# Side-chain replacements in a minibinder against CheD

The target was the probable chemoreceptor glutamine deamidase CheD from Pseudomonas.

Target sequence: MSSKCFLNPGGWYFGGGEGFVETLLGPCIAIVVWFPSARMGGICHFQLPGSRRVAEHARQLDGRYGYDAWVWLKQQARVQALRMEEAEVKLFGGARSLTGAASQRSTDIGRQNIVFVEQLLAEAGVKVVGRDLGGEGCRYLRFDLATGAVWVRRGGALTVRAKEGAGK

Starting binder sequence: MEFKKILKSYVKQYKDAYENNEEDLYEATLDELEFFFLSGFSDKNKSKKFKKIKKNKDSPKEIYEKLKKIVEED

All structures and binding outcomes here were computational predictions, and none was measured.

## Mutant 1

With D to I at position 24, L to I at 25, E to Q at 32 and F to Y at 41, the binder was predicted to underperform the starting design. Its E32 had hydrogen-bonded to the backbone of target G26, whereas Q32 bonded to target Q47. Binder Y41 also traded target C138 for L158. These losses may have outweighed the firmer contact of binder I24 with target L48. The start remained the working design.

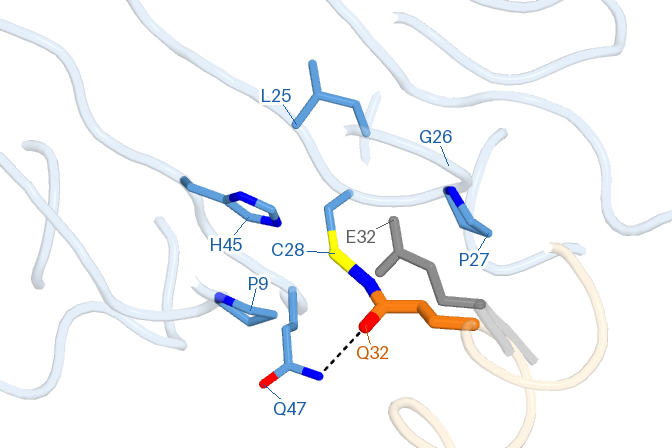
E to Q at position 32 near target G26, P27, C28 and Q47, with the old side chain gray, the new one orange and target residues blue. In every panel, a dashed line is a polar contact in that particular model; a bond that most other predictions lack is treated as absent in the text.

## Mutant 2

Together, F to E at position 3, D to N at 24, E to K at 32 and F to M at 36 were predicted to weaken binding greatly. No reliable complex emerged, so the new contacts were unknown. Reversing the charge at binder position 32, or removing both rings that had rested on target L24, could have been responsible.

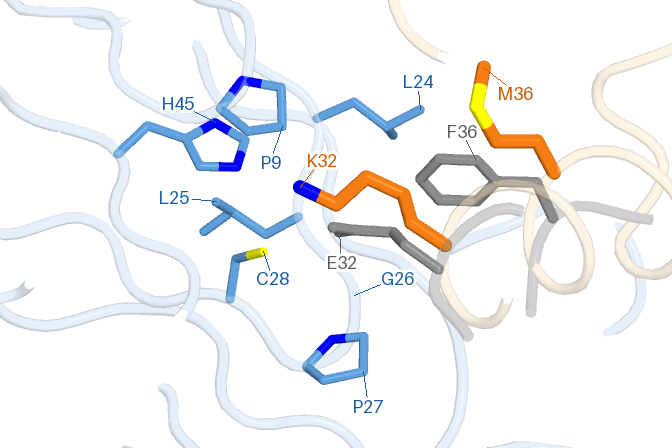
E to K at position 32 and F to M at 36, near target L24, G26, P27 and C28.

## Mutant 3

Given F to Y at position 3, I to T at 6, E to D at 22 and F to W at 41, the binder was expected to bind less readily. The shorter D22 gave up a salt bridge with target R64 for a hydrogen bond to Y65, and binder Y3 left target L24. The bulky binder W41 reached target L24, Y140 and R153, but the binder moved, and its Y10 and Q13 lost their bonds to the target backbone.

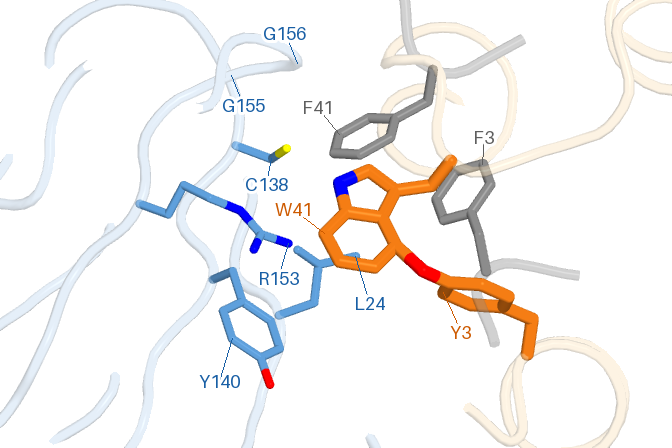
F to W at position 41 and F to Y at 3, near target L24, C138, Y140 and R153.

## Mutant 4

For F to M at position 3 and L to Q at 25, the computed effect on binding was negative. Both new side chains kept the old partners: target L24 for M3, and target R64 and Y65 for Q25, which even added a hydrogen bond to Y65. The contacts did not explain the decline, although partly burying an amide can cost more than one bond repays.

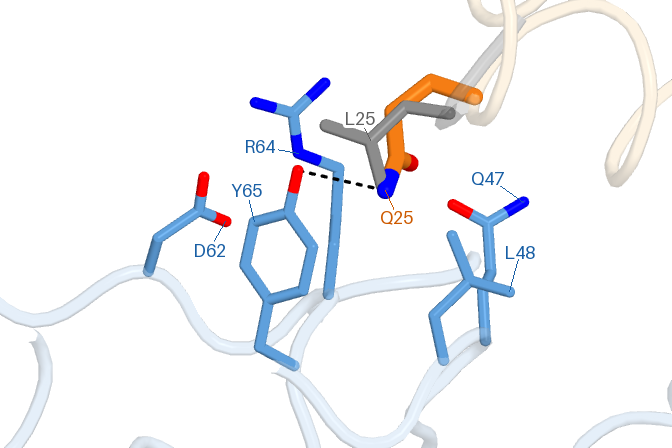
L to Q at position 25, beside target R64 and Y65.

## Mutant 5

Carrying I to T at position 6, L to F at 25, A to D at 28 and E to D at 32, the binder was predicted to fall far short of the working design. Its A28 had sat against target L48, while the charged D28 bonded to target Q47. Binder D32, a carbon shorter than glutamate, lost the bond to target G26. Wider contact from binder F25 evidently did not compensate in the displaced complex.

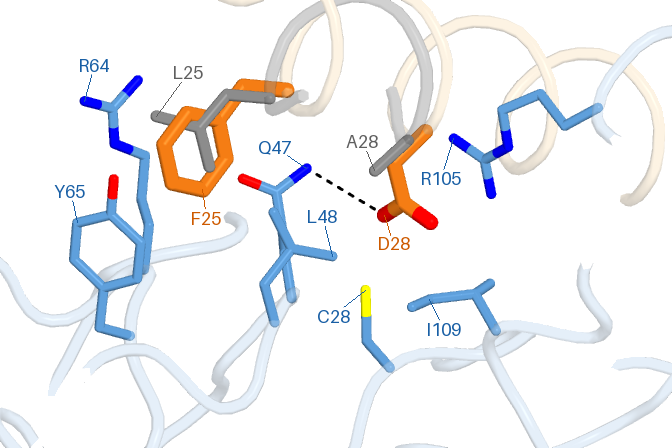
L to F at position 25 and A to D at 28, near target Q47, L48, R64 and Y65.

## Mutant 6

The combination of A to L at position 28, D to S at 31, E to Q at 34 and F to L at 36 was predicted to weaken binding. Binder L28 added contact with target P27, Q47 and I109, but the binder settled differently, perhaps to accommodate it. Its small S31 lost the aspartate's contacts with target R105 and I109, and its L36 kept target L24 but not C138.

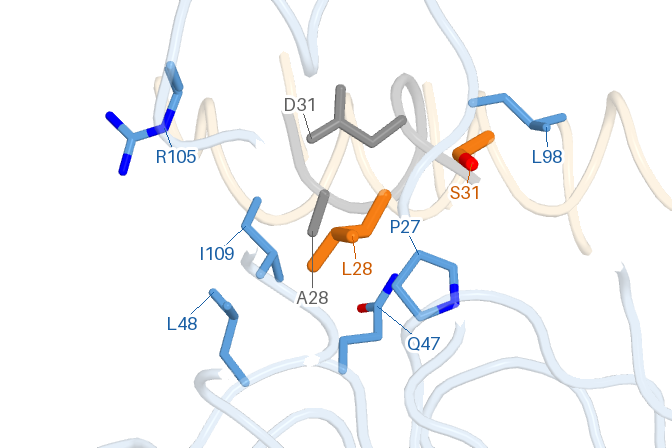
A to L at position 28 and D to S at 31, near target P27, L48, R105 and I109.

## Mutant 7

After A to G at position 28 and F to Y at 36, the modelled binder engaged the target far less readily. Glycine removed the methyl group that had met target L48, and it also tends to destabilize helices. Binder Y36 stayed on target L24 but left C138, possibly because its hydroxyl suited this nonpolar patch poorly.

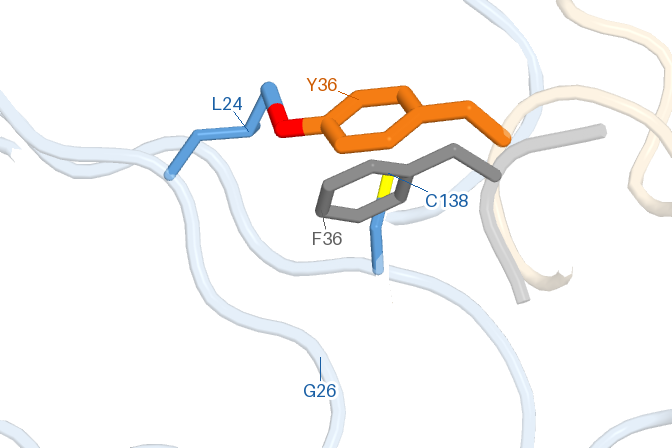
F to Y at position 36, near target L24, G26 and C138.

## Mutant 8

Pairing A to G at position 28 with E to F at 34 gave a strongly negative computed outcome. Binder E34 had only grazed target L98, whereas F34 lay against L98 and T99. However, position 28 again lost target L48, and the binder slid, loosening its first helix from target L24. Glycine was common to this large decline and the previous one, making it the likelier cause.

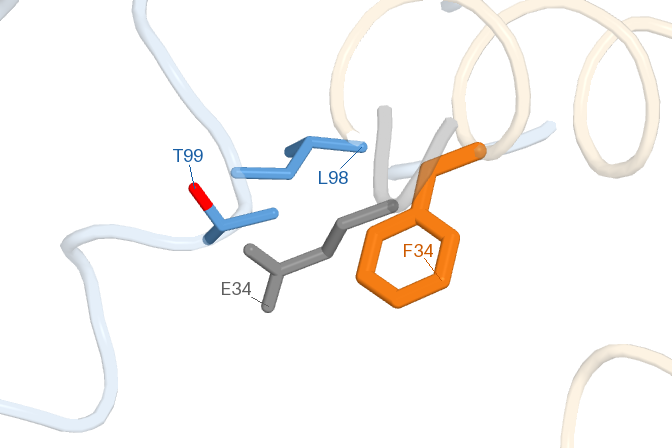
E to F at position 34, beside target L98 and T99.

## Mutant 9

With D to Y at position 24, E to N at 32, L to F at 38 and F to V at 41, the binder was predicted to trail the working design. Its N32 kept target P27 but lost C28 and the G26 bond, and its V41 scarcely reached target C138. Both were plausibly too short. Binder Y24 gained contact with target L48, but the complex rearranged and binder D31 lost its salt bridge with target R105.

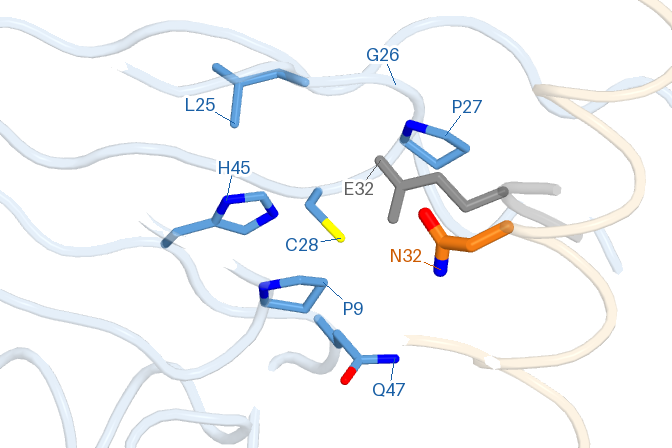
E to N at position 32, near target G26, P27 and C28.

## Mutant 10

Together, L to F at position 30 and F to L at 41 were predicted to strengthen binding. Neither residue at binder position 30 made lasting contact with the target, and binder L41 met target C138 just as phenylalanine had. The contacts thus left the gain unexplained. Leucine may have fitted more comfortably, or F30 may have supported the binder's fold. This mutant became the working design.

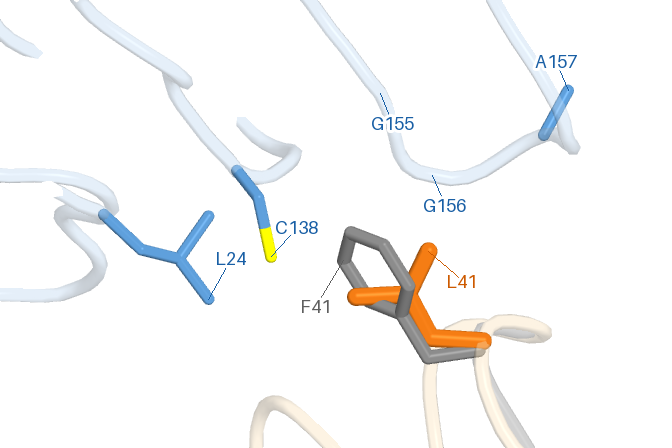
F to L at position 41, near target L24, C138 and G155.

## Mutant 11

Given E to Q at position 23 and F to E at 36, the binder was expected to bind much less readily. Position 23 had no stable target partner before or after. Binder E36 remained against target L24 but lost C138. Placing a carboxylate on a hydrophobic surface, where it sheds water without gaining a countercharge, was the likely penalty.

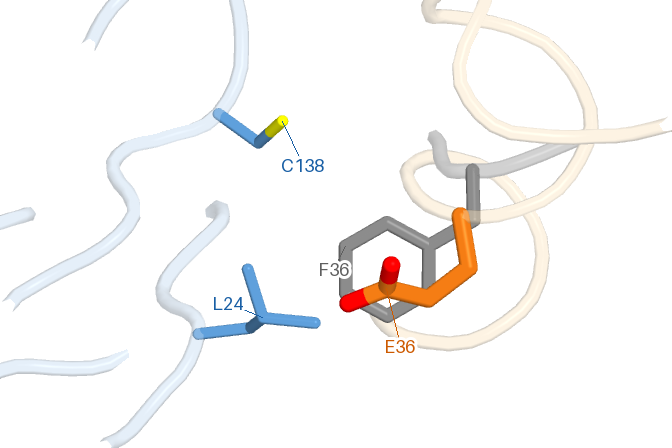
F to E at position 36, beside target L24 and C138.

## Mutant 12

For Y to W at position 10, L to I at 25, D to Q at 31 and F to H at 35, the computed outcome was positive for binding. In the binder's first helix, W10 exchanged tyrosine's bond to the backbone of target L24 for one to N8, and spread over N8, P9 and L24. Binder I25 kept target R64 and Y65.

Binder Q31 gave up the salt bridge with target R105, but bonded to the T107 backbone and stayed against I109. Binder H35 covered less surface than phenylalanine, yet retained target G26, P27 and L98 and bonded to the R96 backbone. Satisfying backbone groups in these target loops may have helped, although no replacement could be credited alone. All four entered the working design.

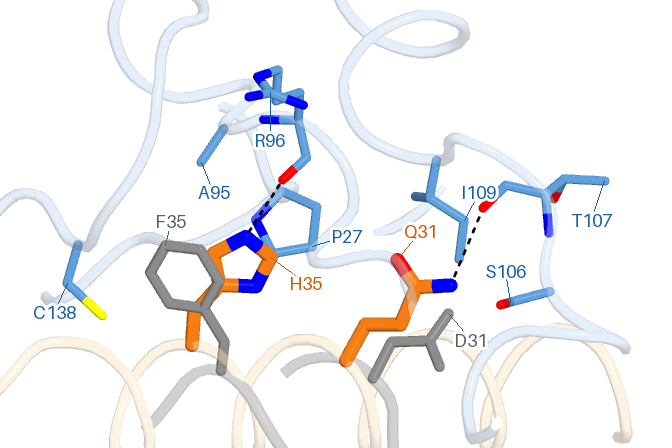
F to H at position 35 and D to Q at 31, near target P27, R96, T107 and I109.

## Mutant 13

With T to V at position 29 and L to F at 41, the binder was predicted to underperform the working design. Valine resembles threonine in shape but lacks the hydroxyl, and the hydrogen bond to target Q47 disappeared. The restored binder F41 touched more of the target, including L24 and Y140, but lost L158. The result echoed mutant 10 in favoring leucine, though the missing bond could also account for it.

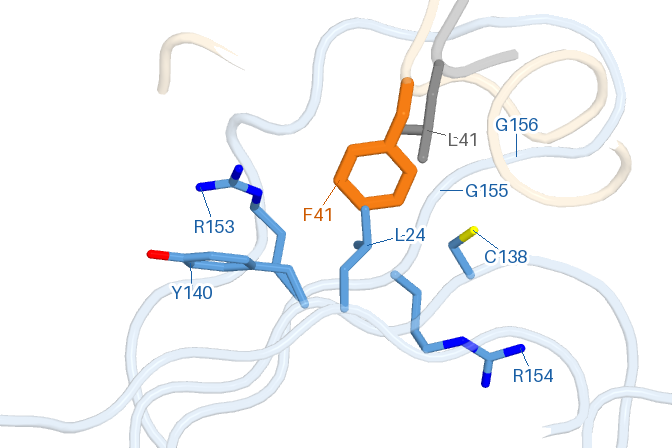
L to F at position 41, near target L24, C138, Y140 and G155.

## Mutant 14

The set of D to F at position 24, I to L at 25, T to E at 29 and N to Q at 56 was predicted to weaken binding. Binder F24 and E29 kept target L48 and Q47, respectively, and binder L25 broadened its contact. The clearest loss was in a binder loop, where N56 had hydrogen-bonded to target Q104 and the longer Q56 found no partner.

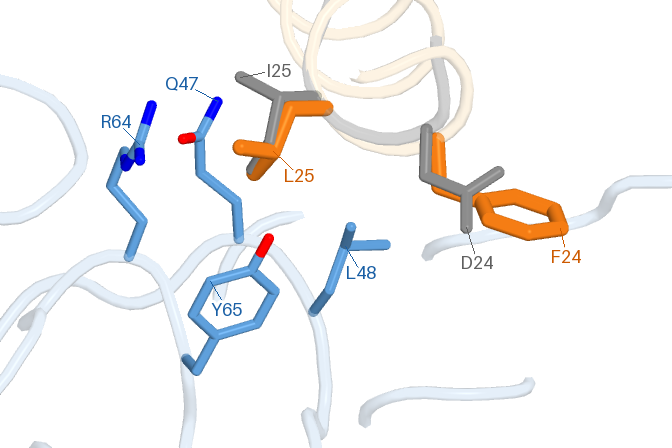
I to L at position 25 and D to F at 24, near target Q47, L48, R64 and Y65.

## Mutant 15

After E to F at position 32 and L to R at 38, the modelled binder bound less readily. Its F32 abandoned target G26 and C28 for the nonpolar P9, L24 and L25. Binder R38 still lay against target L98, but brought a charge to a leucine-to-leucine contact. Either replacement may have contributed, as may the loss of contact between binder L41 and target C138.

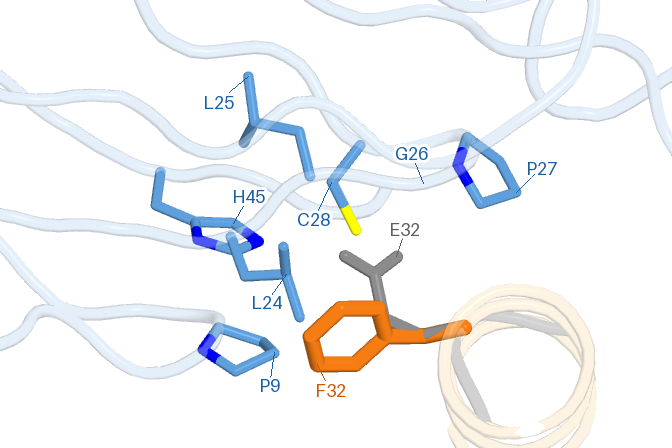
E to F at position 32, near target P9, L24, L25 and G26.

## Mutant 16

For E to L at position 32, L to M at 41, K to Q at 55 and N to D at 56, the computed outcome was essentially flat. Binder L32 exchanged the bond to target G26 for contact with P9 and L25, while binder M41 kept target C138 and L158 and added L24. Binder D56 lost target Q104. Nonpolar contact may have offset the missing bonds, suggesting that neither was indispensable. The working design was retained.

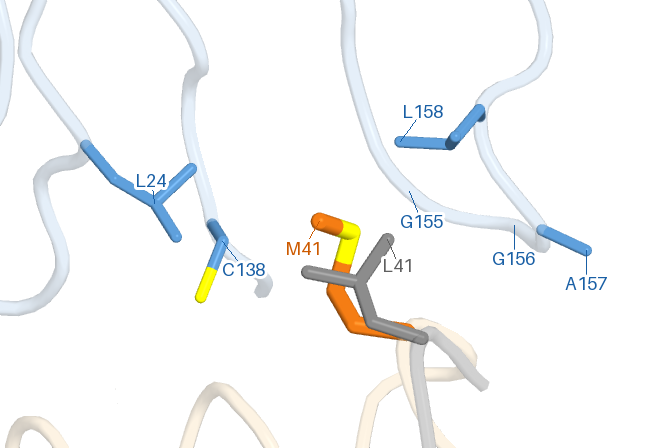
L to M at position 41, near target L24, C138 and L158.

## Mutant 17

Carrying I to W at position 6 and F to V at 36, the binder was predicted to fall short of the working design. Its W6 met target F6, as isoleucine had, without finding another partner. Its V36 touched target C138 but lost L24. Valine's smaller surface and weaker helix preference were plausible causes.

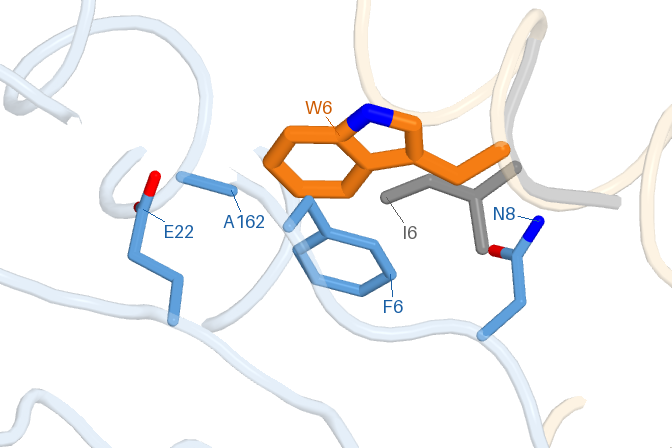
I to W at position 6, near target F6 and N8.

## The final design

Mutant 12 was the best overall, with a confidently modelled interface and far better predicted binding than the start. It combined F30 and L41 from mutant 10 with W10, I25, Q31 and H35.

Final binder sequence: MEFKKILKSWVKQYKDAYENNEEDIYEATFQELEHFFLSGLSDKNKSKKFKKIKKNKDSPKEIYEKLKKIVEED

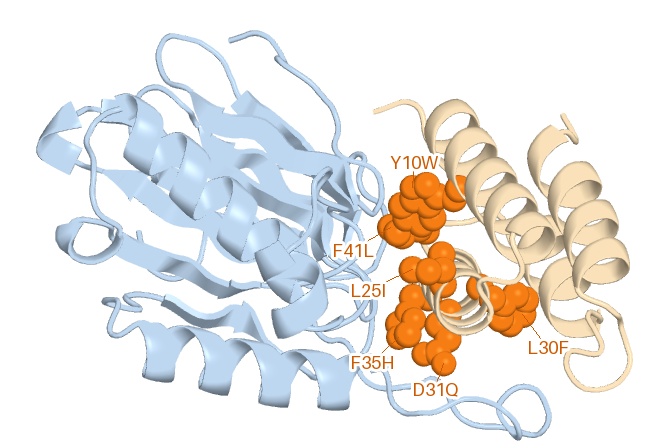
The final complex, with the target pale blue, the binder pale orange and side chains that differ from the start as orange spheres.

## What the predictions favored for this target

Because replacements came in groups, each preference was an inference. The predictions favored nonpolar binder residues on the target's hydrophobic patches: W10 over target P9 and L24, I25 against target R64 and Y65, a small A28 at target L48, and F36 on target L24. Every mutant that replaced A28 or F36 fared worse. Near target C138 and L158, binder position 41 appeared to suit leucine, or perhaps methionine, better than aromatic residues or valine.

Along the target's loops, the predictions favored polar side chains that reached the backbone: binder Q31 to target T107, E32 to G26 and H35 to R96. Leucine at position 32 was tolerated in one combination. Binder E22, T29 and N56 supplied further polar links to target R64, Q47 and Q104.

The choices to avoid were glycine or aspartate at binder position 28, a charge at 36, a shortened or positive side chain at 32, and bulk added merely to touch more of the target.